Client: The target is a putative conjugal transfer protein from an unclassified Marinobacter, possibly just one domain of it.

Its sequence is: MLKTVTTALLMFTSMHVSADYPDCASEAAAEYSVPDKVFHALVLEAQANWEGKRNHHGPMGLYDLIIPIAADGVDAPESAVRSDPCVNYQAAAWWLMNQAGGNERDIWDAVATYYHGHKERDSYPMRDRVRAIYEQL

My starting minibinder, 70 residues long, is: MTEEERKIAEEALELAKEYLKTPDKDERDPKLRRKAYYLMWYLGVEYEPDDPDDDEPLVDALEKYLKENG

Predicted structure:
Amino acid sequence: MLKTVTTALLMFTSMHVSADYPDCASEAAAEYSVPDKVFHALVLEAQANWEGKRNHHGPMGLYDLIIPIAADGVDAPESAVRSDPCVNYQAAAWWLMNQAGGNERDIWDAVATYYHGHKERDSYPMRDRVRAIYEQL
Amino acid sequence: MTEEERKIAEEALELAKEYLKTPDKDERDPKLRRKAYYLMWYLGVEYEPDDPDDDEPLVDALEKYLKENG
């Protein structure tokens, strides 16, 4: 009875463990000074809600508007930002820290800007989702 | 929208129009494109082109944004 429950929990845990935070994502976080746990949460949010979405590209689900700027920022072709997973992670990390202001502001304000732009808003639901993921890592 | 946000949107529209004046896509100035894209992201403009390499919808997207938020 107890061993069966433990086995089911391990199977359940194994279903949640995947190659969802590859080495090159952690390396991109380090390269652009993103706190690793914050970037891990950002990766998980992207996998859940943004990867594969129309007009969003690569494992980070990078939005069409940011692609040309991020490509220039990481010195890579736009096609690589869209289709090379490791370049996609680099572009996301660069964007958070250099365009969304992570190097200069509270990281959670930067995550808010990353998803919501600079326009003043009543709420920041995507920032809140990433923070909730962060708190459970 | 604030007066600052309106000025930014109008700058983005001007950049998009200038970028698109050159008919041959390969001769267009990529710096104008990047700046227009950045300002649109800064404002939170909705931009959902069918083809990410086709910039023709930029002007319509910005004009829609100005009308809806002006």

Where does it sit?

Consultant: Against the target's helical patch of Leu65, Pro68 and Ile69, flanked by Glu78, an Arg54–Asn55 loop and a pocket around Trp95 and His118. The binder's second helix and the following loop supply the contacts. Every structure and binding effect here is computed, with nothing measured experimentally.

Client: Is the binder variant with p.Glu48Pro and p.Asp53Leu stronger than the incumbent, our best design so far?

Consultant: No, it is predicted to be far weaker. Originally, Glu48 rests against target Asn55, and Asp53 pairs with target Arg82, though near the like-charged Glu78. The variant has no reliable placement, so loop strain and a lost salt bridge are only possible causes.

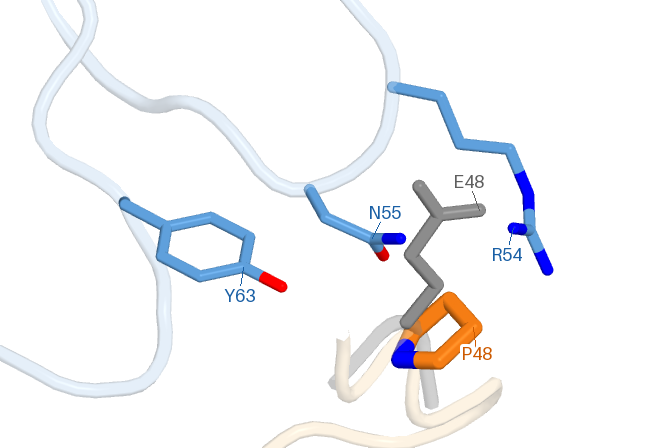
The p.Glu48Pro substitution beside target Arg54, Asn55 and Tyr63, with the old side chain gray, the new one orange and target residues blue. Dashes in these pictures mark polar contacts in a single prediction; the discussion ignores those that don't recur across predictions.

Client: What's the effect of p.Tyr47Phe with p.Glu48Asp?

Consultant: Negative, by prediction. Phe47 keeps tyrosine's backbone hydrogen bond to target Tyr63 and its packing against Leu65. Asp48 hydrogen-bonds to target Asn55 and adds a salt bridge to Arg54. These contacts don't explain the decline.

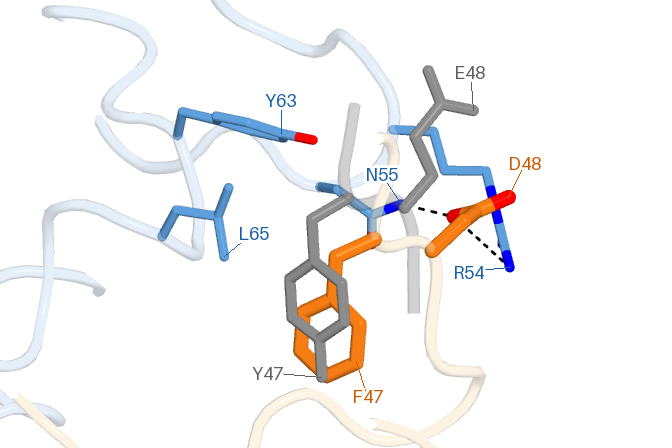
The p.Glu48Asp and p.Tyr47Phe substitutions with target Arg54, Asn55, Tyr63 and Leu65.

Client: Would p.Tyr38Pro with p.Asp50Asn be worth keeping?

Consultant: No, predicted binding declines sharply. Tyr38 lies against target Ile69 and Asp50 pairs with target Arg54, whereas the variant's placement is uncertain. Proline may disrupt the second helix, and asparagine removes a charge; either could matter.

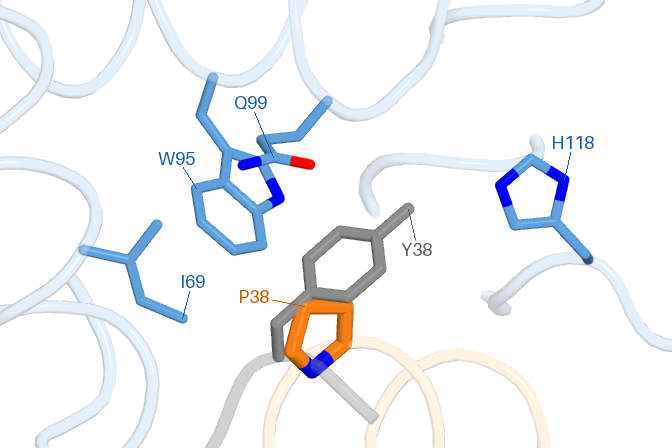
The p.Tyr38Pro substitution with target Ile69, Trp95, Gln99 and His118.

Client: I'm curious whether p.Glu27Lys with p.Asp60Glu holds the target more firmly.

Consultant: No, about as firmly in the model, so the incumbent stays. Neither binder position, 27 in a loop or 60 in the third helix, steadily touches the target before or after, which may explain why even a charge reversal is tolerated.

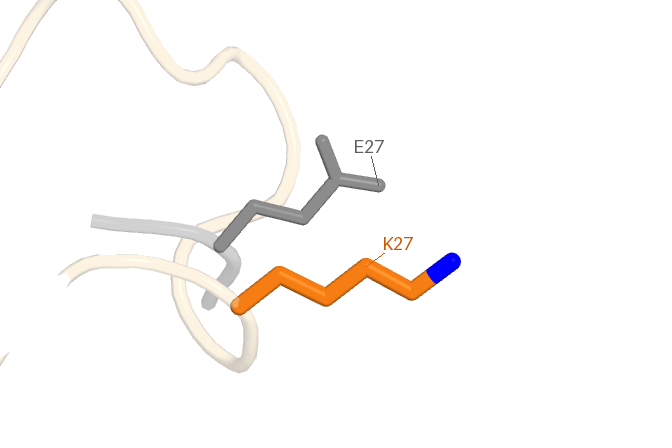
The p.Glu27Lys substitution, with no target residue near enough to draw.

Client: Does p.Arg33Tyr with p.Gly44Pro make a stronger binder?

Consultant: No, a far weaker one by prediction. Arg33, in the second helix, leans on target Pro68 and pairs with Glu78; the variant cannot be placed confidently. Tyrosine lacks the positive charge, but proline could also distort the binder's loop, although Gly44 makes no steady contact.

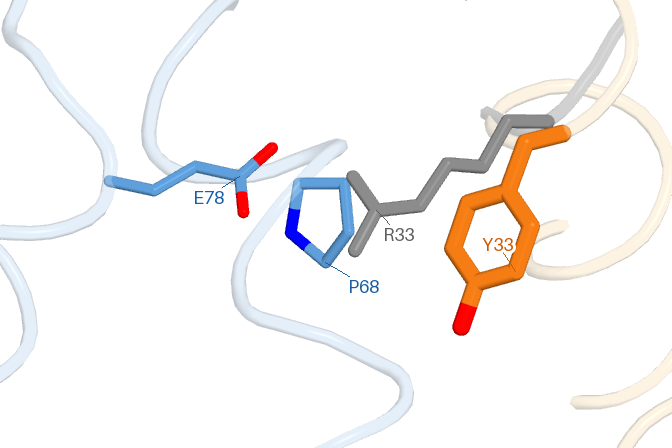
The p.Arg33Tyr substitution, overlaid on the earlier design's pose, with target Pro68 and Glu78.

Client: What's the effect of p.Met40Leu with p.Pro52Gln?

Consultant: Negative, in the model. Leu40 meets target Leu65 as methionine does, while Gln52 loses proline's faint touch on target Asp64 and Arg82. Binder Glu5 gains target Lys119, but binder Tyr38, Trp41 and Pro49 lose contacts with Ile69, Leu65 and Asn55 respectively, suggesting a shifted fit.

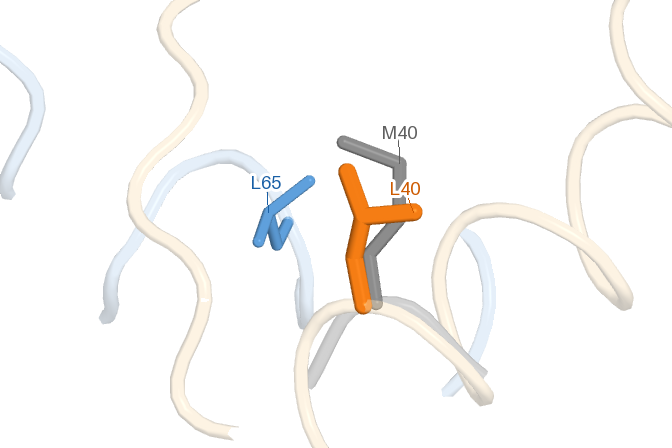
The p.Met40Leu substitution beside target Leu65.

Client: Would p.Arg33Ser with p.Glu48Lys be worth adopting?

Consultant: No, modelled binding declines. Short Ser33 loses target Pro68 and Glu78, although binder Arg34 takes over the salt bridge. Lys48 keeps target Asn55 and adds a backbone hydrogen bond to Arg54. Lost packing elsewhere, against target Asp72, Ile69 and Leu65, may outweigh those gains.

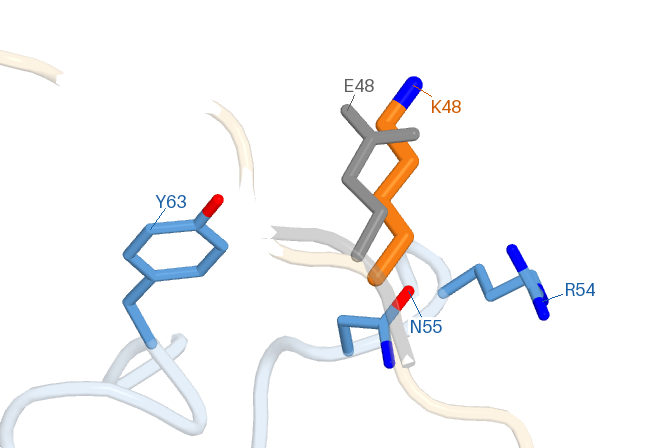
The p.Glu48Lys substitution with target Arg54, Asn55 and Tyr63.

Client: Does p.Tyr38Phe with p.Pro52Phe leave the target more firmly bound?

Consultant: No, less firmly, as predicted binding goes. Phe38 retains target Ile69, and Phe52 settles against target Asp64 and Leu65, where proline makes little contact. However, binder Arg33 leaves Pro68 and binder Trp41 leaves Leu65, so the bulkier loop may displace the helix.

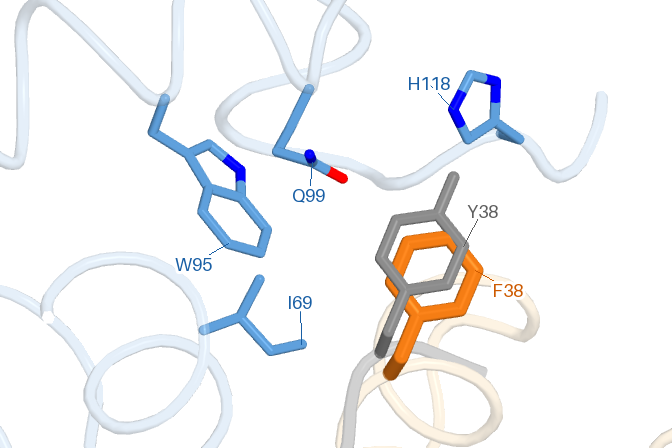
The p.Tyr38Phe substitution with target Ile69, Trp95, Gln99 and His118.

Client: Is the variant with p.Asp29Ser and p.Ala36Val stronger than the incumbent?

Consultant: Yes, it is predicted to be stronger and becomes the incumbent, carrying both substitutions forward. Neither position steadily touches the target before or after, yet binder Glu5 gains target Lys119 and binder Tyr37 gains Ile69. Removing a loop charge or enlarging a second-helix side chain may help indirectly.

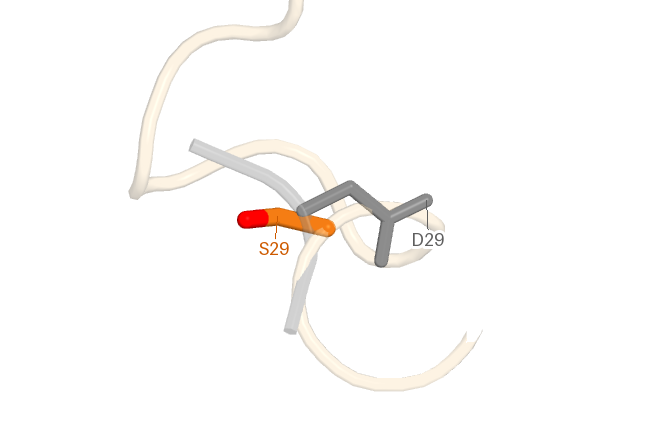
The p.Asp29Ser substitution, with no target residue near enough to draw.

Client: What's the effect of p.Tyr38Phe with p.Met40Ile?

Consultant: Strongly negative, by prediction. Binder position 38 only grazes the target either way, and Ile40 still meets target Leu65. Despite gains elsewhere, binder Arg33 loses Pro68 and Glu78, and binder Arg34 loses packing against Asp72. Branched isoleucine may fit worse than flexible methionine, though the missing tyrosine hydroxyl could contribute.

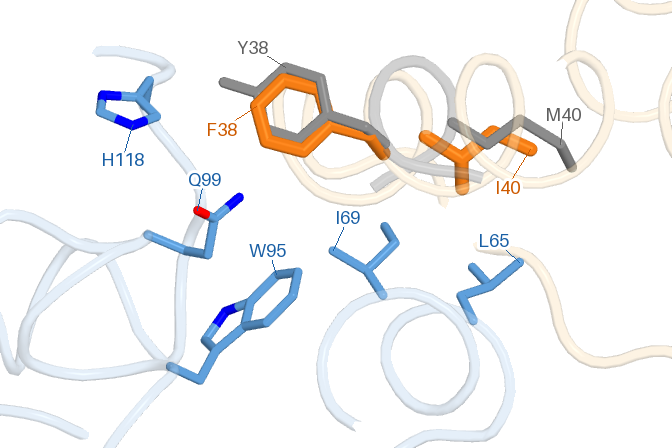
The p.Tyr38Phe and p.Met40Ile substitutions with target Leu65, Ile69, Gln99 and His118.

Client: Would p.Glu5Gln with p.Trp41Ile be worth keeping?

Consultant: No, computed binding falls steeply. Trp41 nestles among target Leu65, Ile66, Trp95, Thr113, Gly117 and His118, while Glu5, in the first helix, meets target Lys119. The variant has no dependable pose. Isoleucine probably underfills the pocket, but its effect isn't isolated.

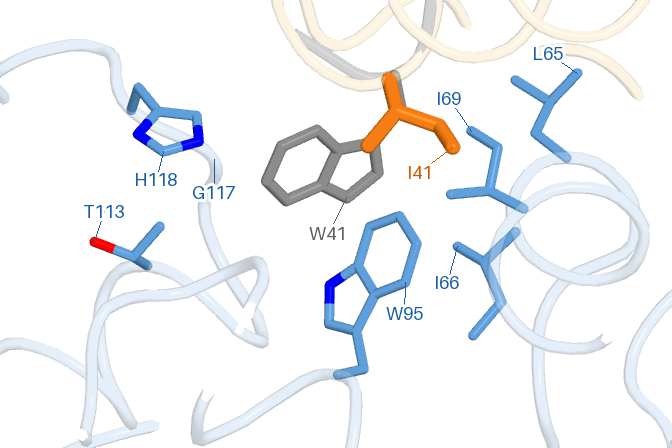
The p.Trp41Ile substitution with target Leu65, Ile66, Trp95, Thr113 and His118.

Client: I wonder whether p.Arg33Asn with p.Asp50Gln grips more firmly.

Consultant: No, far less firmly in the model. The incumbent's residues form salt bridges with target Glu78 and Arg54, and both replacements are neutral. That is a plausible cause, though the variant's placement is too uncertain to read contacts from.

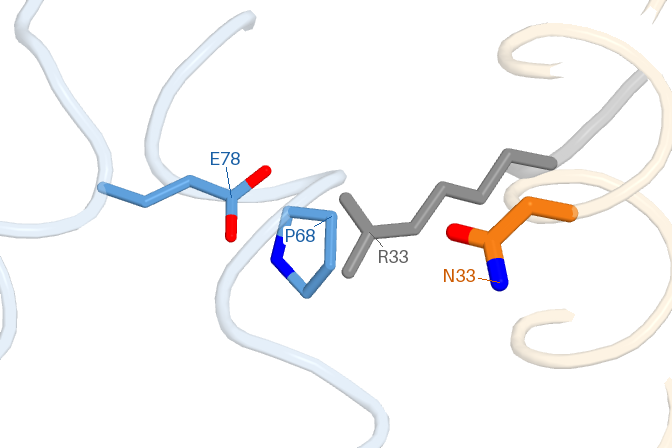
The p.Arg33Asn substitution with target Pro68 and Glu78.

Client: Does p.Lys25Pro with p.Tyr37Pro make a stronger binder?

Consultant: Yes, stronger by prediction, and both join the incumbent. Binder loop position 25 still makes no steady contact. Pro37, in the second helix, keeps target Leu65 but gives up Pro68 and Ile69. Binder Trp41 trades target Leu65 and Ile66 for Gln99 and Ala100, binder Tyr42 gains a backbone hydrogen bond with His118, and binder Glu48 loses a salt bridge to Arg54. The helix may be reseating favorably, though neither proline can be credited alone.

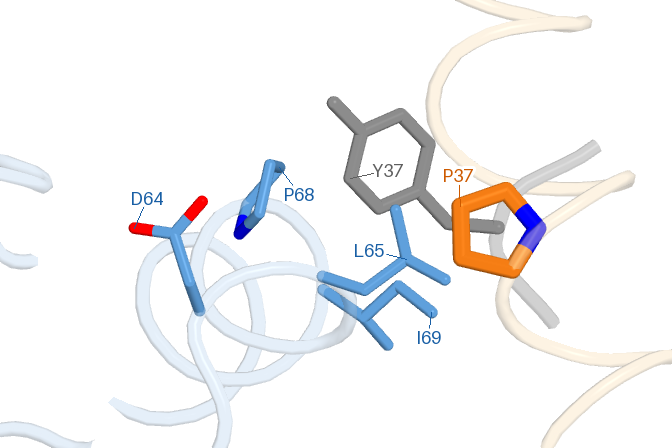
The p.Tyr37Pro substitution with target Asp64, Leu65, Pro68 and Ile69.

Client: What's the effect of p.Tyr42Asp with p.Asp50Tyr?

Consultant: Negative, as modelled. Asp42 keeps the backbone bonds to target His118 and Lys119 and adds hydrogen bonds to His118. Tyr50 replaces the salt bridge to target Arg54 with a backbone hydrogen bond. Losing that charge pair, or the ring at 42, may cost more than the new bonds repay.

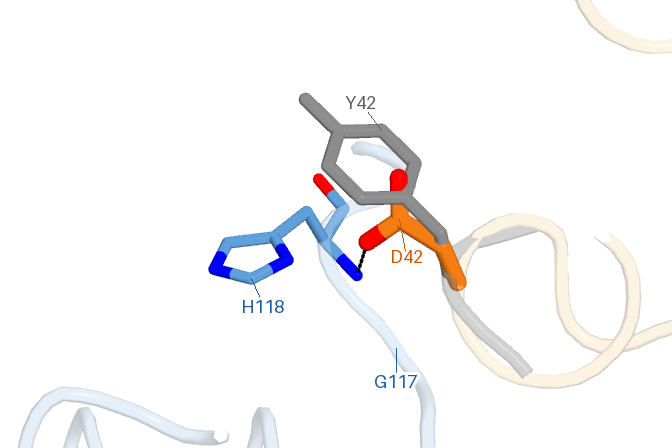
The p.Tyr42Asp substitution with target Gly117 and His118.

Client: Would p.Trp41Tyr with p.Tyr42Val be worth adopting?

Consultant: No, expected binding declines. Val42 preserves tyrosine's contacts. Tyr41 hydrogen-bonds to target Trp95 and the Thr113 backbone, but loses Gln99, Ala100 and tryptophan's bond to the Tyr114 backbone. The smaller ring may fill the pocket less well.

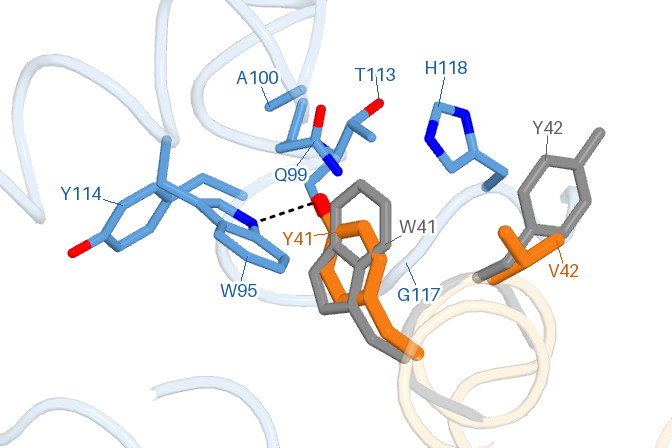
The p.Trp41Tyr and p.Tyr42Val substitutions with target Trp95, Gln99, Ala100, Thr113, Tyr114 and His118.

Client: Does p.Arg33His with p.Asp50Glu hold the target more firmly?

Consultant: No, much less firmly by prediction. His33 keeps target Pro68 without the Glu78 salt bridge, and Glu50 merely brushes target Arg54, although binder Trp41 regains Ile66. Histidine is mostly neutral and glutamate is longer than aspartate, so both charge and reach may matter.

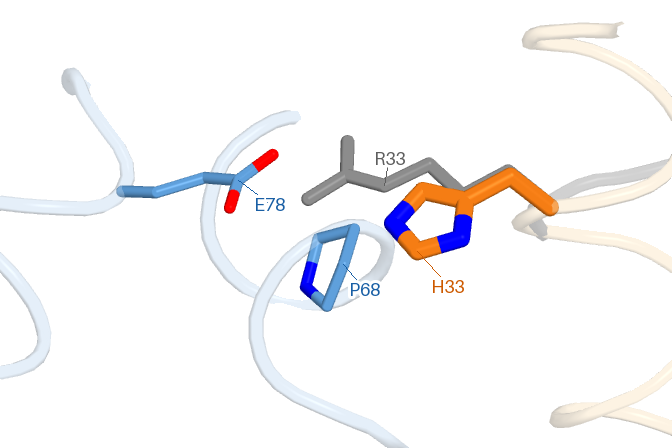
The p.Arg33His substitution with target Pro68 and Glu78.

Client: Is the variant with p.Glu5Tyr and p.Tyr42Trp stronger?

Consultant: No, it is computed to be far weaker. Tyr5 still lies against target Lys119, but its hydrogen bond moves from the Glu120 backbone to that of His118. Trp42 retains target His118 but loses the backbone bond with Lys119. Two larger side chains may crowd this target loop.

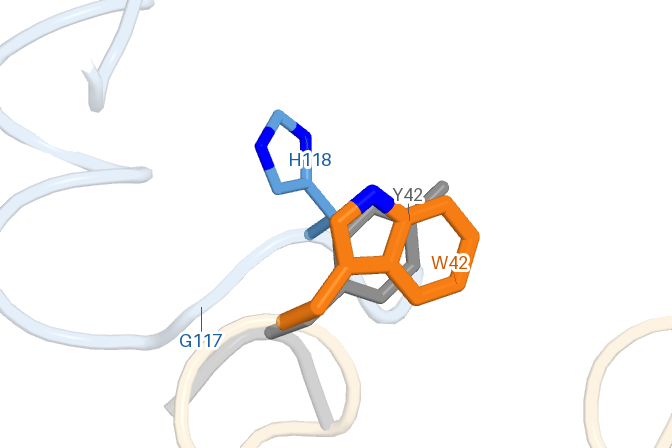
The p.Tyr42Trp substitution with target Gly117 and His118.

Client: Which design comes out best?

Consultant: The one carrying p.Lys25Pro, p.Asp29Ser, p.Ala36Val and p.Tyr37Pro. It is predicted to bind far better than the start, with a confidently modelled interface.

Its sequence is: MTEEERKIAEEALELAKEYLKTPDPDERSPKLRRKVPYLMWYLGVEYEPDDPDDDEPLVDALEKYLKENG

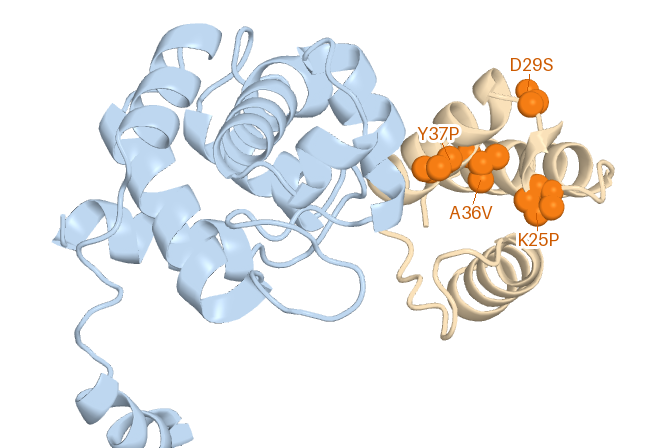
The final complex, with the target pale blue, the binder pale orange and side chains that differ from the start as orange spheres.

Client: So what does this target want from a binder?

Consultant: The predictions favor a large aromatic, Trp41, in the target's Trp95–His118 pocket, a long positive Arg33 facing target Glu78, and a short negative Asp50 facing target Arg54. Binder Pro37, Met40 and Tyr47 give target Leu65 nonpolar cover, while binder Arg34 spans Pro68 and Ile69 and pairs with Asp72. Binder Tyr42 bonds backbone to backbone with the target's His118–Lys119 loop, which binder Glu5, Tyr65 and Asn69 also engage.

They disfavor variants that neutralize binder positions 33 or 50, shrink 41, branch 40 or replace Tyr42, and extra hydrogen bonds don't guarantee a gain. Proline appears to depend on position, accompanying improvement at 25 and 37 but large losses at 38, 44 and 48. Because the substitutions come in pairs, each single-position preference remains an inference.